# Reading a minibinder's interface with a DUF2599 protein

The target, a DUF2599 domain-containing protein from Gardnerella vaginalis: MTSSQIDSWVNDPKQNIYGHSREDVIAYLRANYNPSYSFMSESKSSTWSNRWFSSGKWINRSGLVSLSLMPTDWVTVPHAAHATGPKAWETVKSRFGNDKEWRKYPWADESMLGQFKCHVGYGKLKVPYNLEPSREHFNPITCN

The starting minibinder, 63 residues long: VSSPSSPNFSPAQRAEERRLVAAVVRLLAEKDRAVASGDSRGAAEAMRGMKQIISEYQELKAQ

Computed backbone of the complex, before any changes:
Amino acid sequence: MTSSQIDSWVNDPKQNIYGHSREDVIAYLRANYNPSYSFMSESKSSTWSNRWFSSGKWINRSGLVSLSLMPTDWVTVPHAAHATGPKAWETVKSRFGNDKEWRKYPWADESMLGQFKCHVGYGKLKVPYNLEPSREHFNPITCN
Amino acid sequence: VSSPSSPNFSPAQRAEERRLVAAVVRLLAEKDRAVASGDSRGAAEAMRGMKQIISEYQELKAQ
Repeated sequence: MTSSQIDSWVNDPKQNIYGHSREDVIAYLRANYNPSYSFMSESKSSTWSNRWFSSGKWINRSGLVSLSLMPTDWVTVPHAAHATGPKAWETVKSRFGNDKEWRKYPWADESMLGQFKCHVGYGKLKVPYNLEPSREHFNPITCN
Repeated sequence: VSSPSSPNFSPAQRAEERRLVAAVVRLLAEKDRAVASGDSRGAAEAMRGMKQIISEYQELKAQ
């Protein structure tokens, strides 16, 4: 992908209907077309990644069990997040939603989705996306 | 009760927290409207405001 191809996309009103910056477009294309972002083939301690998340794992944060998700630009870029958020969520729930950490709490399906949507609204401002099943309600500043 | 892990805020700190929550909810709505209407400048302005609210909340917690 050349610089002129990126500029052509940024200036195409059929593609860039929301007026995203060149930097937003570069981040989107890099996540989609840059092999160095090969999320599925990387050999790391994280065993889970896909198009929307470069990692996902249970951690302990200040005494609470937290699902820590590192989103890709497919989730964090504003126009992509609106279009792809439900698909991204389905991959999280499919992988983690039957785990004991999540099933321990009867409200977790609803609260984890609420926390996720809250984080998606912040895009890159609050990364990684930490979701805590023990929280029945969450603060919209922290998303927890 | 607020969230299960709410900090031990004083009444003055809880009042400020409520102000920050109201502000960030408004800014999220403004960002969503700007994105939907293709107003990239408005979306960026709303996002800067949200970043400022996060910073103010962190300062409040550090008191």

The binder lays two helices across a site that runs from target Pro78, past target Gly121, Tyr122 and Leu125, to a target loop spanning Asn139 to Thr142. All structures and binding effects here are computed predictions, not laboratory measurements.

Each step mutates the reference, the best design so far. Residues belong to the binder unless marked as the target's.

## The helix faces and the target's Ile141 loop

Val35 rests on target Pro78, and Tyr57 on target Ile141 and Thr142. Does V35L/Y57R retain, exceed or fall short of the reference's predicted binding? It falls far short, with no reliable pose. Arginine may be a poor substitute for a ring against this loop, though either mutation could be responsible.

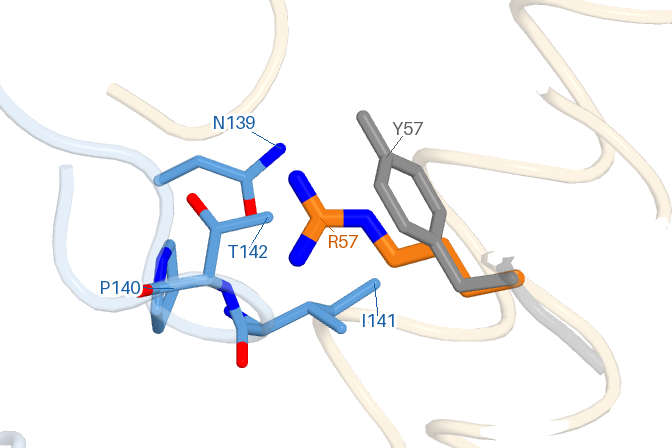
Y57R overlaid on the earlier pose near target Ile141 and Thr142, with the old side chain gray, the new one orange and target residues blue. Throughout, dashed lines are the polar contacts of just the one model drawn; only those that persist from model to model count as bonds in the text.

Val24 meets target Tyr122, Pro140 and Ile141; Met47 meets target Leu125; and Ile54 meets target Tyr122 and Lys126. Would V24F/M47S/I54L bind more weakly or more strongly? Much more weakly, the prediction says. The placement becomes uncertain, perhaps because several hydrophobic contacts change shape at once.

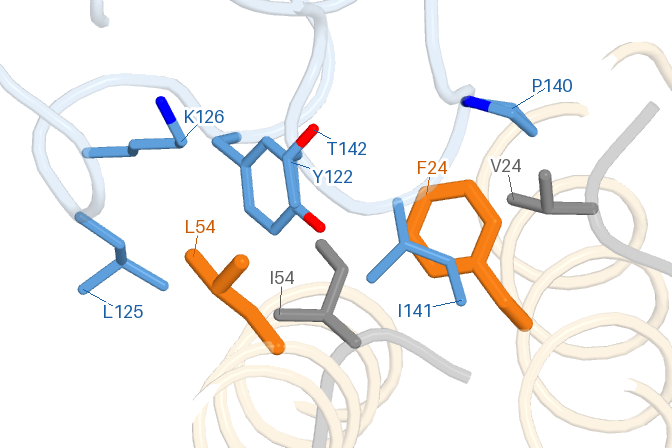
I54L and V24F with target Tyr122, Lys126, Pro140 and Ile141.

Val21 sits against target Pro140 and Ile141, while loop residue Gly38 has no lasting partner. If you introduce V21F/G38F, does predicted binding go down? Yes, it drops sharply, and no clear arrangement emerges. A ring may be too bulky for the space valine fills.

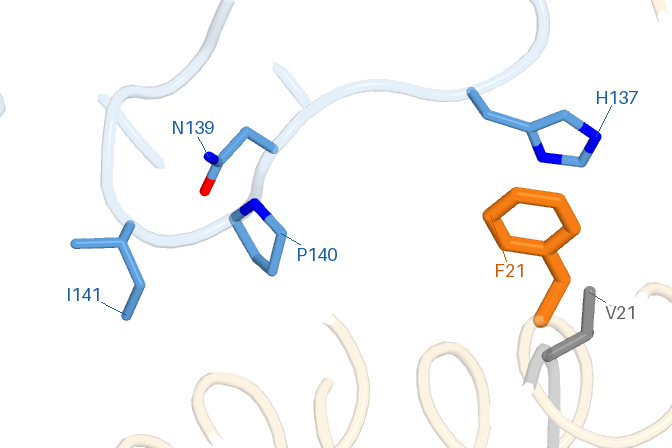
V21F beside target Pro140 and Ile141.

Lys51 leans on target Leu125, and Tyr57 on target Ile141 and Thr142. True or false: K51L/Y57L would outperform the reference? False, it is predicted to underperform badly, without settling into a pose. Hydrophobicity alone seems insufficient to replace this pair.

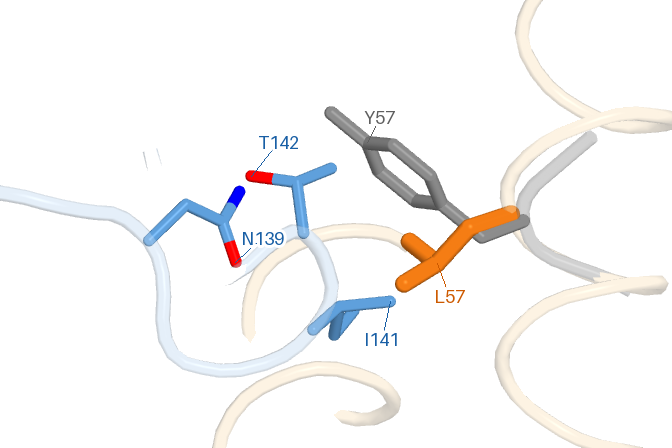
Y57L overlaid on the earlier pose near target Ile141 and Thr142.

## Around target Gly121 and Tyr122

Glu17 hydrogen-bonds to target Asn139, and Met50 lies against target Tyr122. Does E17M/M50F match, beat or trail the reference? Its computed binding trails far behind, with no dependable pose. Methionine cannot reproduce glutamate's hydrogen bond, and a rigid ring may fit poorly at 50.

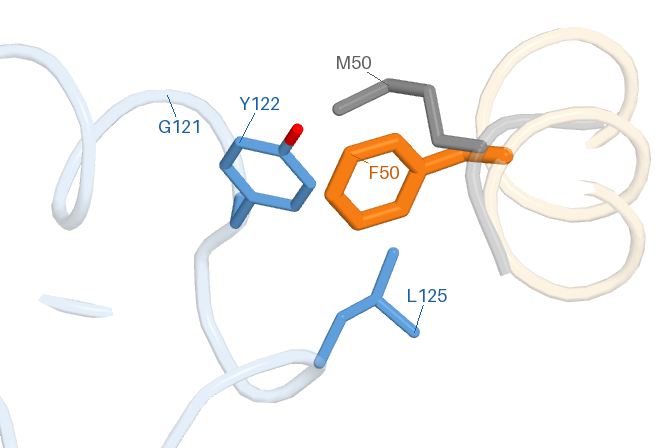
M50F overlaid on the earlier pose near target Tyr122 and Leu125.

Leu20 grazes target Ile141, and Lys31 hydrogen-bonds to the backbone of target Gly121. Would L20V/K31I be weaker or stronger? Far weaker in the model, and its position is unresolved. Isoleucine's side chain cannot donate a hydrogen bond, which plausibly contributes.

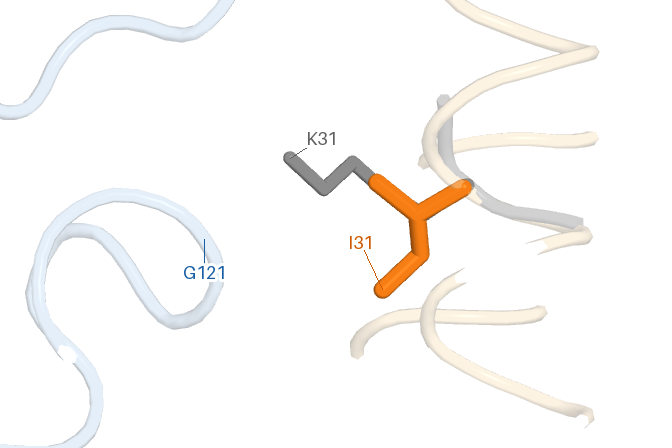
K31I overlaid on the earlier pose beside target Gly121.

K31R/S40E replaces that same lysine, along with Ser40, which brushes target Tyr18. Does predicted binding go down? Yes, it drops. Yet Arg31 keeps the bond to target Gly121, Glu40 hydrogen-bonds to target His20, and Ser3 reaches target Asn139. These contacts do not explain the loss.

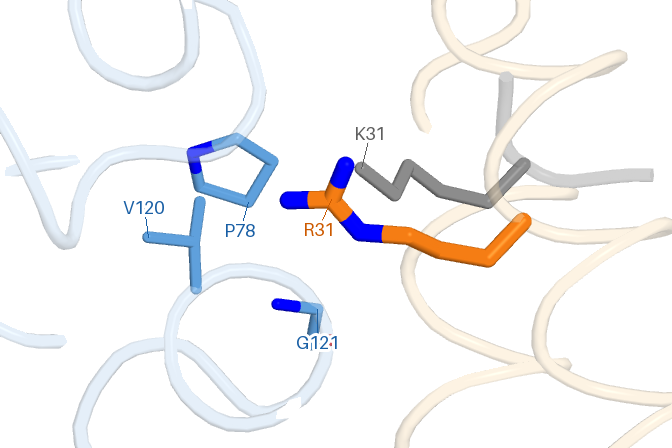
K31R with target Pro78, Val120 and Gly121.

Met47 covers target Leu125, and Tyr57 covers target Ile141 and Thr142. True or false: M47L/Y57R would bind better than the reference? False, it is expected to do much worse, and no convincing complex forms. A repeated loss with Arg57 casts suspicion on it, although it is never tried alone.

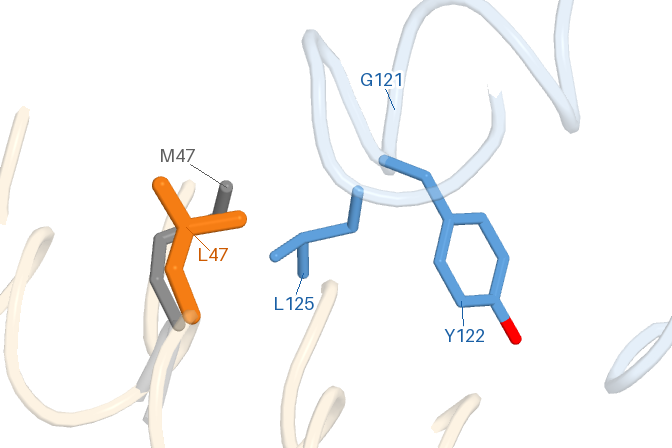
M47L overlaid on the earlier pose near target Tyr122 and Leu125.

Leu28 and Lys31 both engage target Gly121, while Tyr57 lies on the target's Ile141 loop. Does L28M/K31E/Y57F retain, exceed or fall short of the reference's modelled binding? It falls short, with an uncertain pose. Glutamate likely suits a backbone carbonyl poorly, and losing the tyrosine hydroxyl may also matter.

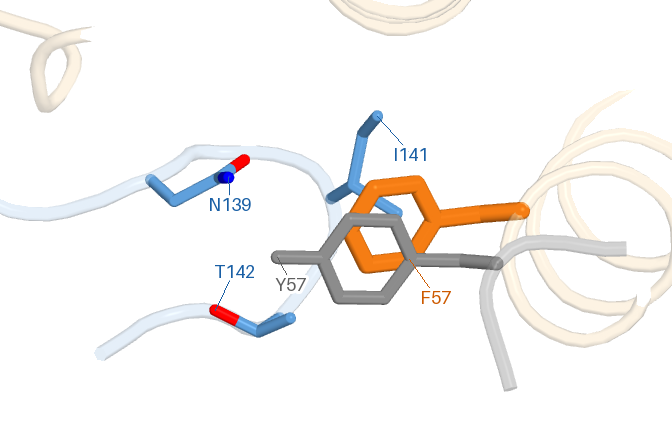
Y57F with target Asn139, Ile141 and Thr142.

Leu20 skims target Ile141, Val25 touches target Pro140, and Tyr57 meets target Ile141 and Thr142. Would L20E/V25I/Y57A weaken or strengthen binding? It is predicted to weaken it greatly, leaving no trustworthy placement. Alanine probably leaves bare the surface that tyrosine covers.

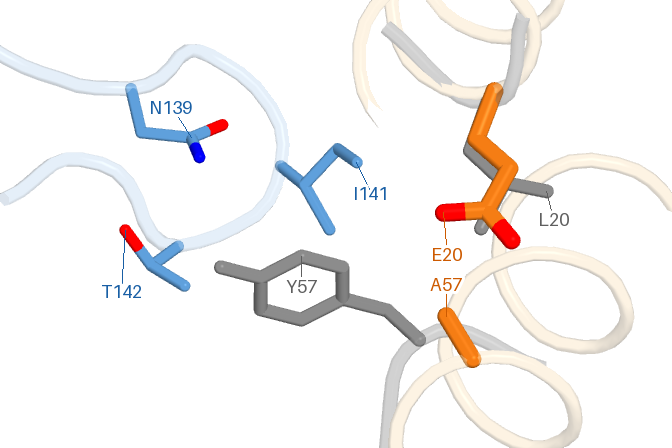
Y57A and L20E overlaid on the earlier pose near target Ile141 and Thr142.

## The helix ends and the rim of the site

Leu28 contacts target Gly121, and Val35 contacts target Pro78. If you introduce L28F/V35I, does predicted binding go down? No, it goes up, and this variant becomes the reference.

The binder shifts. Phe28 spans target Gly121 and Tyr122, while Ile35 meets target Tyr28 and Pro78 and makes a backbone hydrogen bond to target His20. Ala43 also reaches target Tyr28. Glycine's lack of a side chain may leave room for a flat ring, and isoleucine offers more hydrophobic surface than valine, but neither mutation can be credited separately.

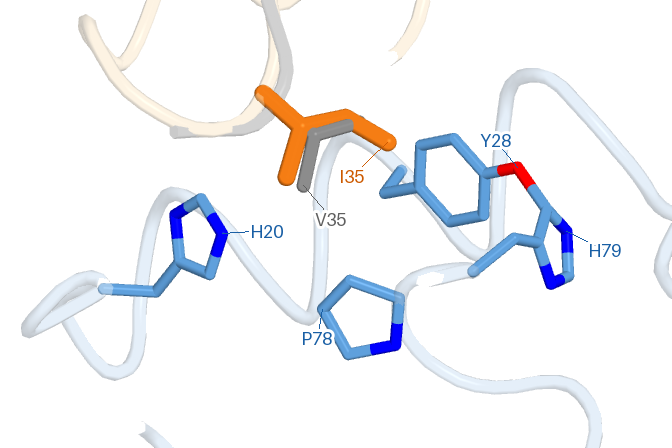
V35I with target His20, Tyr28, Pro78 and His79, the old binder overlaid on the new pose.

Ser2, Leu20 and Ala44 only graze target His137, Ile141 and Ala31, respectively. True or false: S2T/L20K/A44L would outperform the new reference? True, it is predicted to bind better, and these mutations are carried forward too.

Thr2 has no steady partner and Lys20 still just brushes target Ile141, but Leu44 settles on target Ala27. Lys31 gains a hydrogen bond to target Tyr28, and Ile35 and Met47 reach target His79 and Ala31. Meanwhile Ala43, Ile53 and Ile54 lose packing against target Tyr28, Ile141 and Lys126, respectively. A closer fit along the target's Ala27 helix may outweigh those losses.

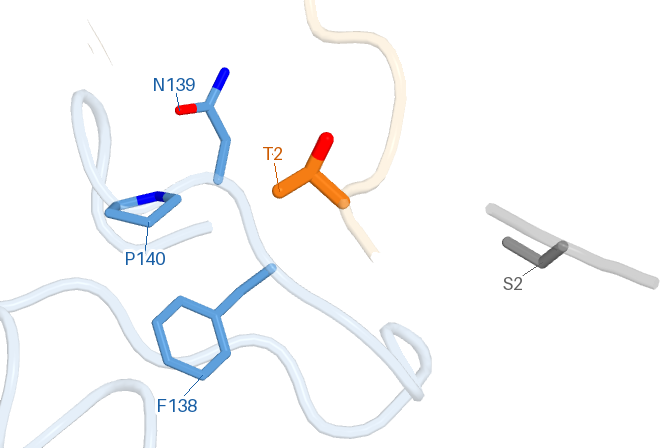
S2T near target Phe138, Asn139 and Pro140, the old binder overlaid on the new pose.

Thr2 is largely free, Glu17 bonds to target Asn139, and Val21 nestles against target Pro140 and Ile141. Does T2V/E17D/V21F match, beat or trail the reference? It trails badly in predicted binding and finds no firm pose. Aspartate may be too short, and phenylalanine again may be too large.

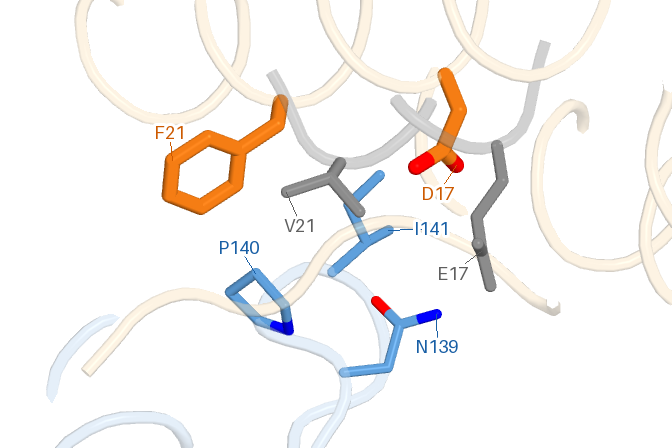
V21F and E17D with target Asn139, Pro140 and Ile141.

## The second helix and its neighbors

Val1 brushes target His137, Leu44 rests on target Ala27, and Ile54 now meets target Tyr37 and Tyr122. Would V1E/L44W/I54A bind more weakly or more strongly? More weakly, by prediction. The pose shifts, Trp44 finds no stable contact, and Glu1 and Ala54 only skim the target. Glu17 loses its bond, and Val24 and Phe28 leave target Tyr122. Adding bulk at 44 while removing it at 54 may tilt the binder.

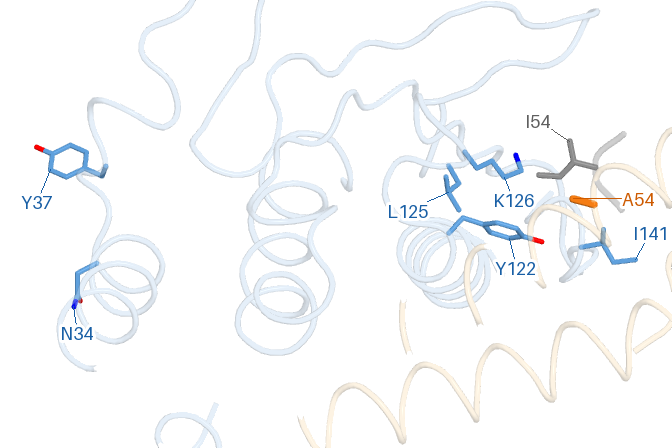
I54A with target Tyr37, Tyr122 and Ile141.

Lys20 grazes target Ile141 and Ala36 touches target Tyr18. Lys51 lies on target Leu125 and now hydrogen-bonds to the backbone of target Ala31 and Tyr33. With K20F/A36F/K51I, does computed binding go down? Yes, steeply. Phe20 does pack against target Ile141, and Phe36 against target Tyr18, His79 and His82. But Ile51 keeps only target Leu125, and Ile54 and Gln58 lose their packing on target Tyr37. The lysine's missing bonds may be worth more than the added rings.

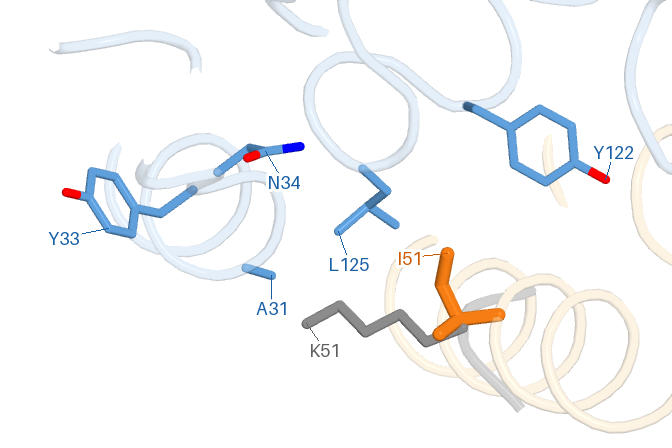
K51I with target Ala31, Tyr33 and Leu125.

Val24 sits among target Tyr122, Pro140 and Ile141, and Ile53 scarcely reaches that isoleucine. True or false: V24E/I53V would outperform the reference? False, its modelled binding is far poorer and its placement doubtful. Burying a charge among hydrophobic side chains is the likely cost.

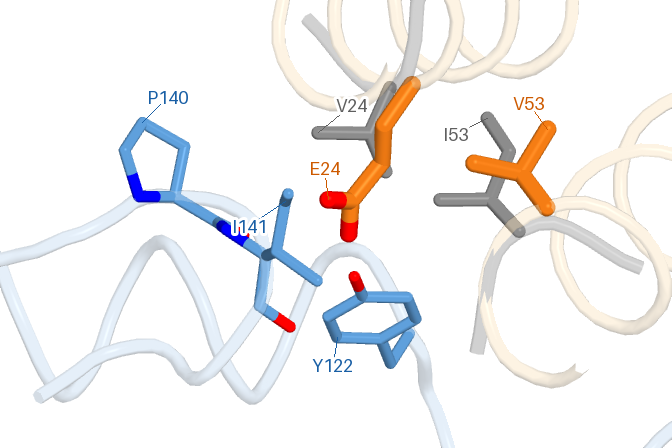
V24E and I53V overlaid on the earlier pose near target Tyr122, Pro140 and Ile141.

Ser5 skims target Thr142, while Ile54 bridges target Tyr37 and Tyr122. Does S5N/I54V retain, exceed or fall short of the reference's predicted binding? It falls short. Asn5 hydrogen-bonds to target Arg135 and the backbone of target His137, but Val54 trades target Tyr37 for target Lys126, and Val24, Phe28 and Met47 each lose some packing. New bonds at the edge apparently cannot offset a looser center.

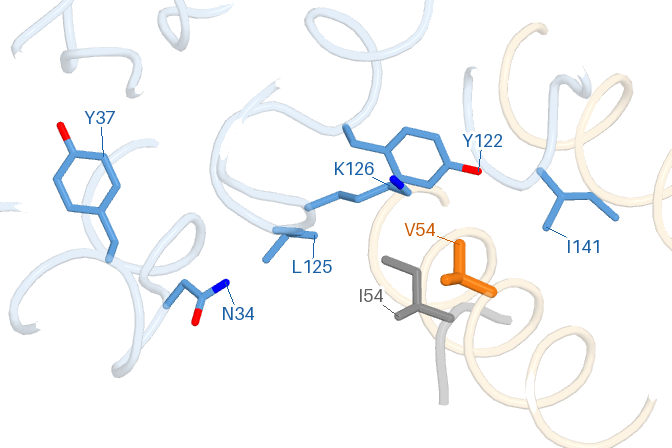
I54V with target Tyr37, Tyr122 and Lys126.

Ala36 touches target Tyr18, and Ser40 touches target Asp24. Would A36V/S40E be weaker or stronger? Weaker, the model suggests. Val36 meets target His82 instead, and Glu40 holds no contact, possibly because target Asp24 repels it.

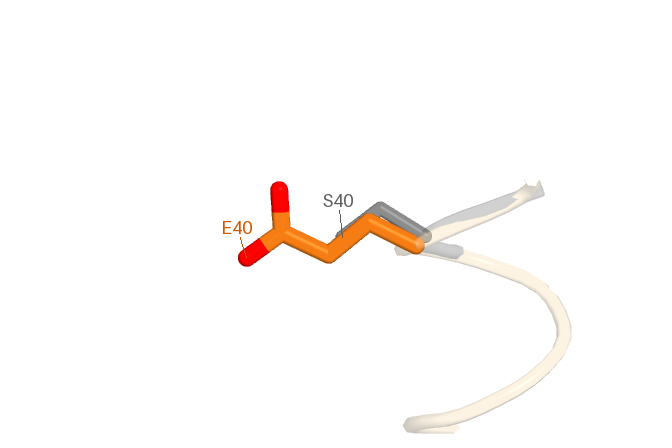
S40E, the old binder overlaid on the new pose, with no target residue near enough to draw.

## The whole interface

The best design carries S2T/L20K/L28F/V35I/A44L and is predicted to bind far better than the start, with a confidently modelled interface: VTSPSSPNFSPAQRAEERRKVAAVVRLFAEKDRAIASGDSRGALEAMRGMKQIISEYQELKAQ

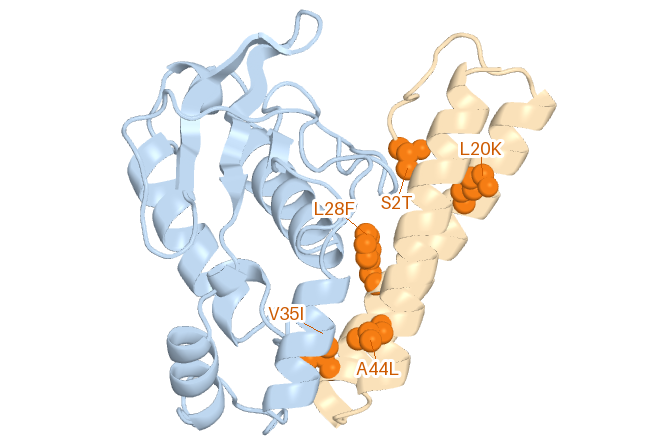
The final complex, with the target pale blue, the binder pale orange and the mutated side chains as orange spheres.

The predictions favor compact hydrophobic residues at 21, 24 and 25 against target Pro140 and Ile141. Around target Gly121, Tyr122 and Leu125, they favor a ring at 28, flexible methionines at 47 and 50, and isoleucine at 54. Ile35 and Leu44 extend this packing to target Tyr28 and Ala27.

They also favor polar groups that reach specific partners: Lys31 and Lys51 to the target backbone, Glu17 and Tyr57 to target Asn139, and Gln58 to target Tyr37.

Because the mutations come in groups, each warning is an inference. Still, the predictions argue against rings at 21 or 24, glutamate at 24 or 40, larger residues at 36, smaller ones at 54, and replacing Glu17, Lys31, Lys51 or Tyr57.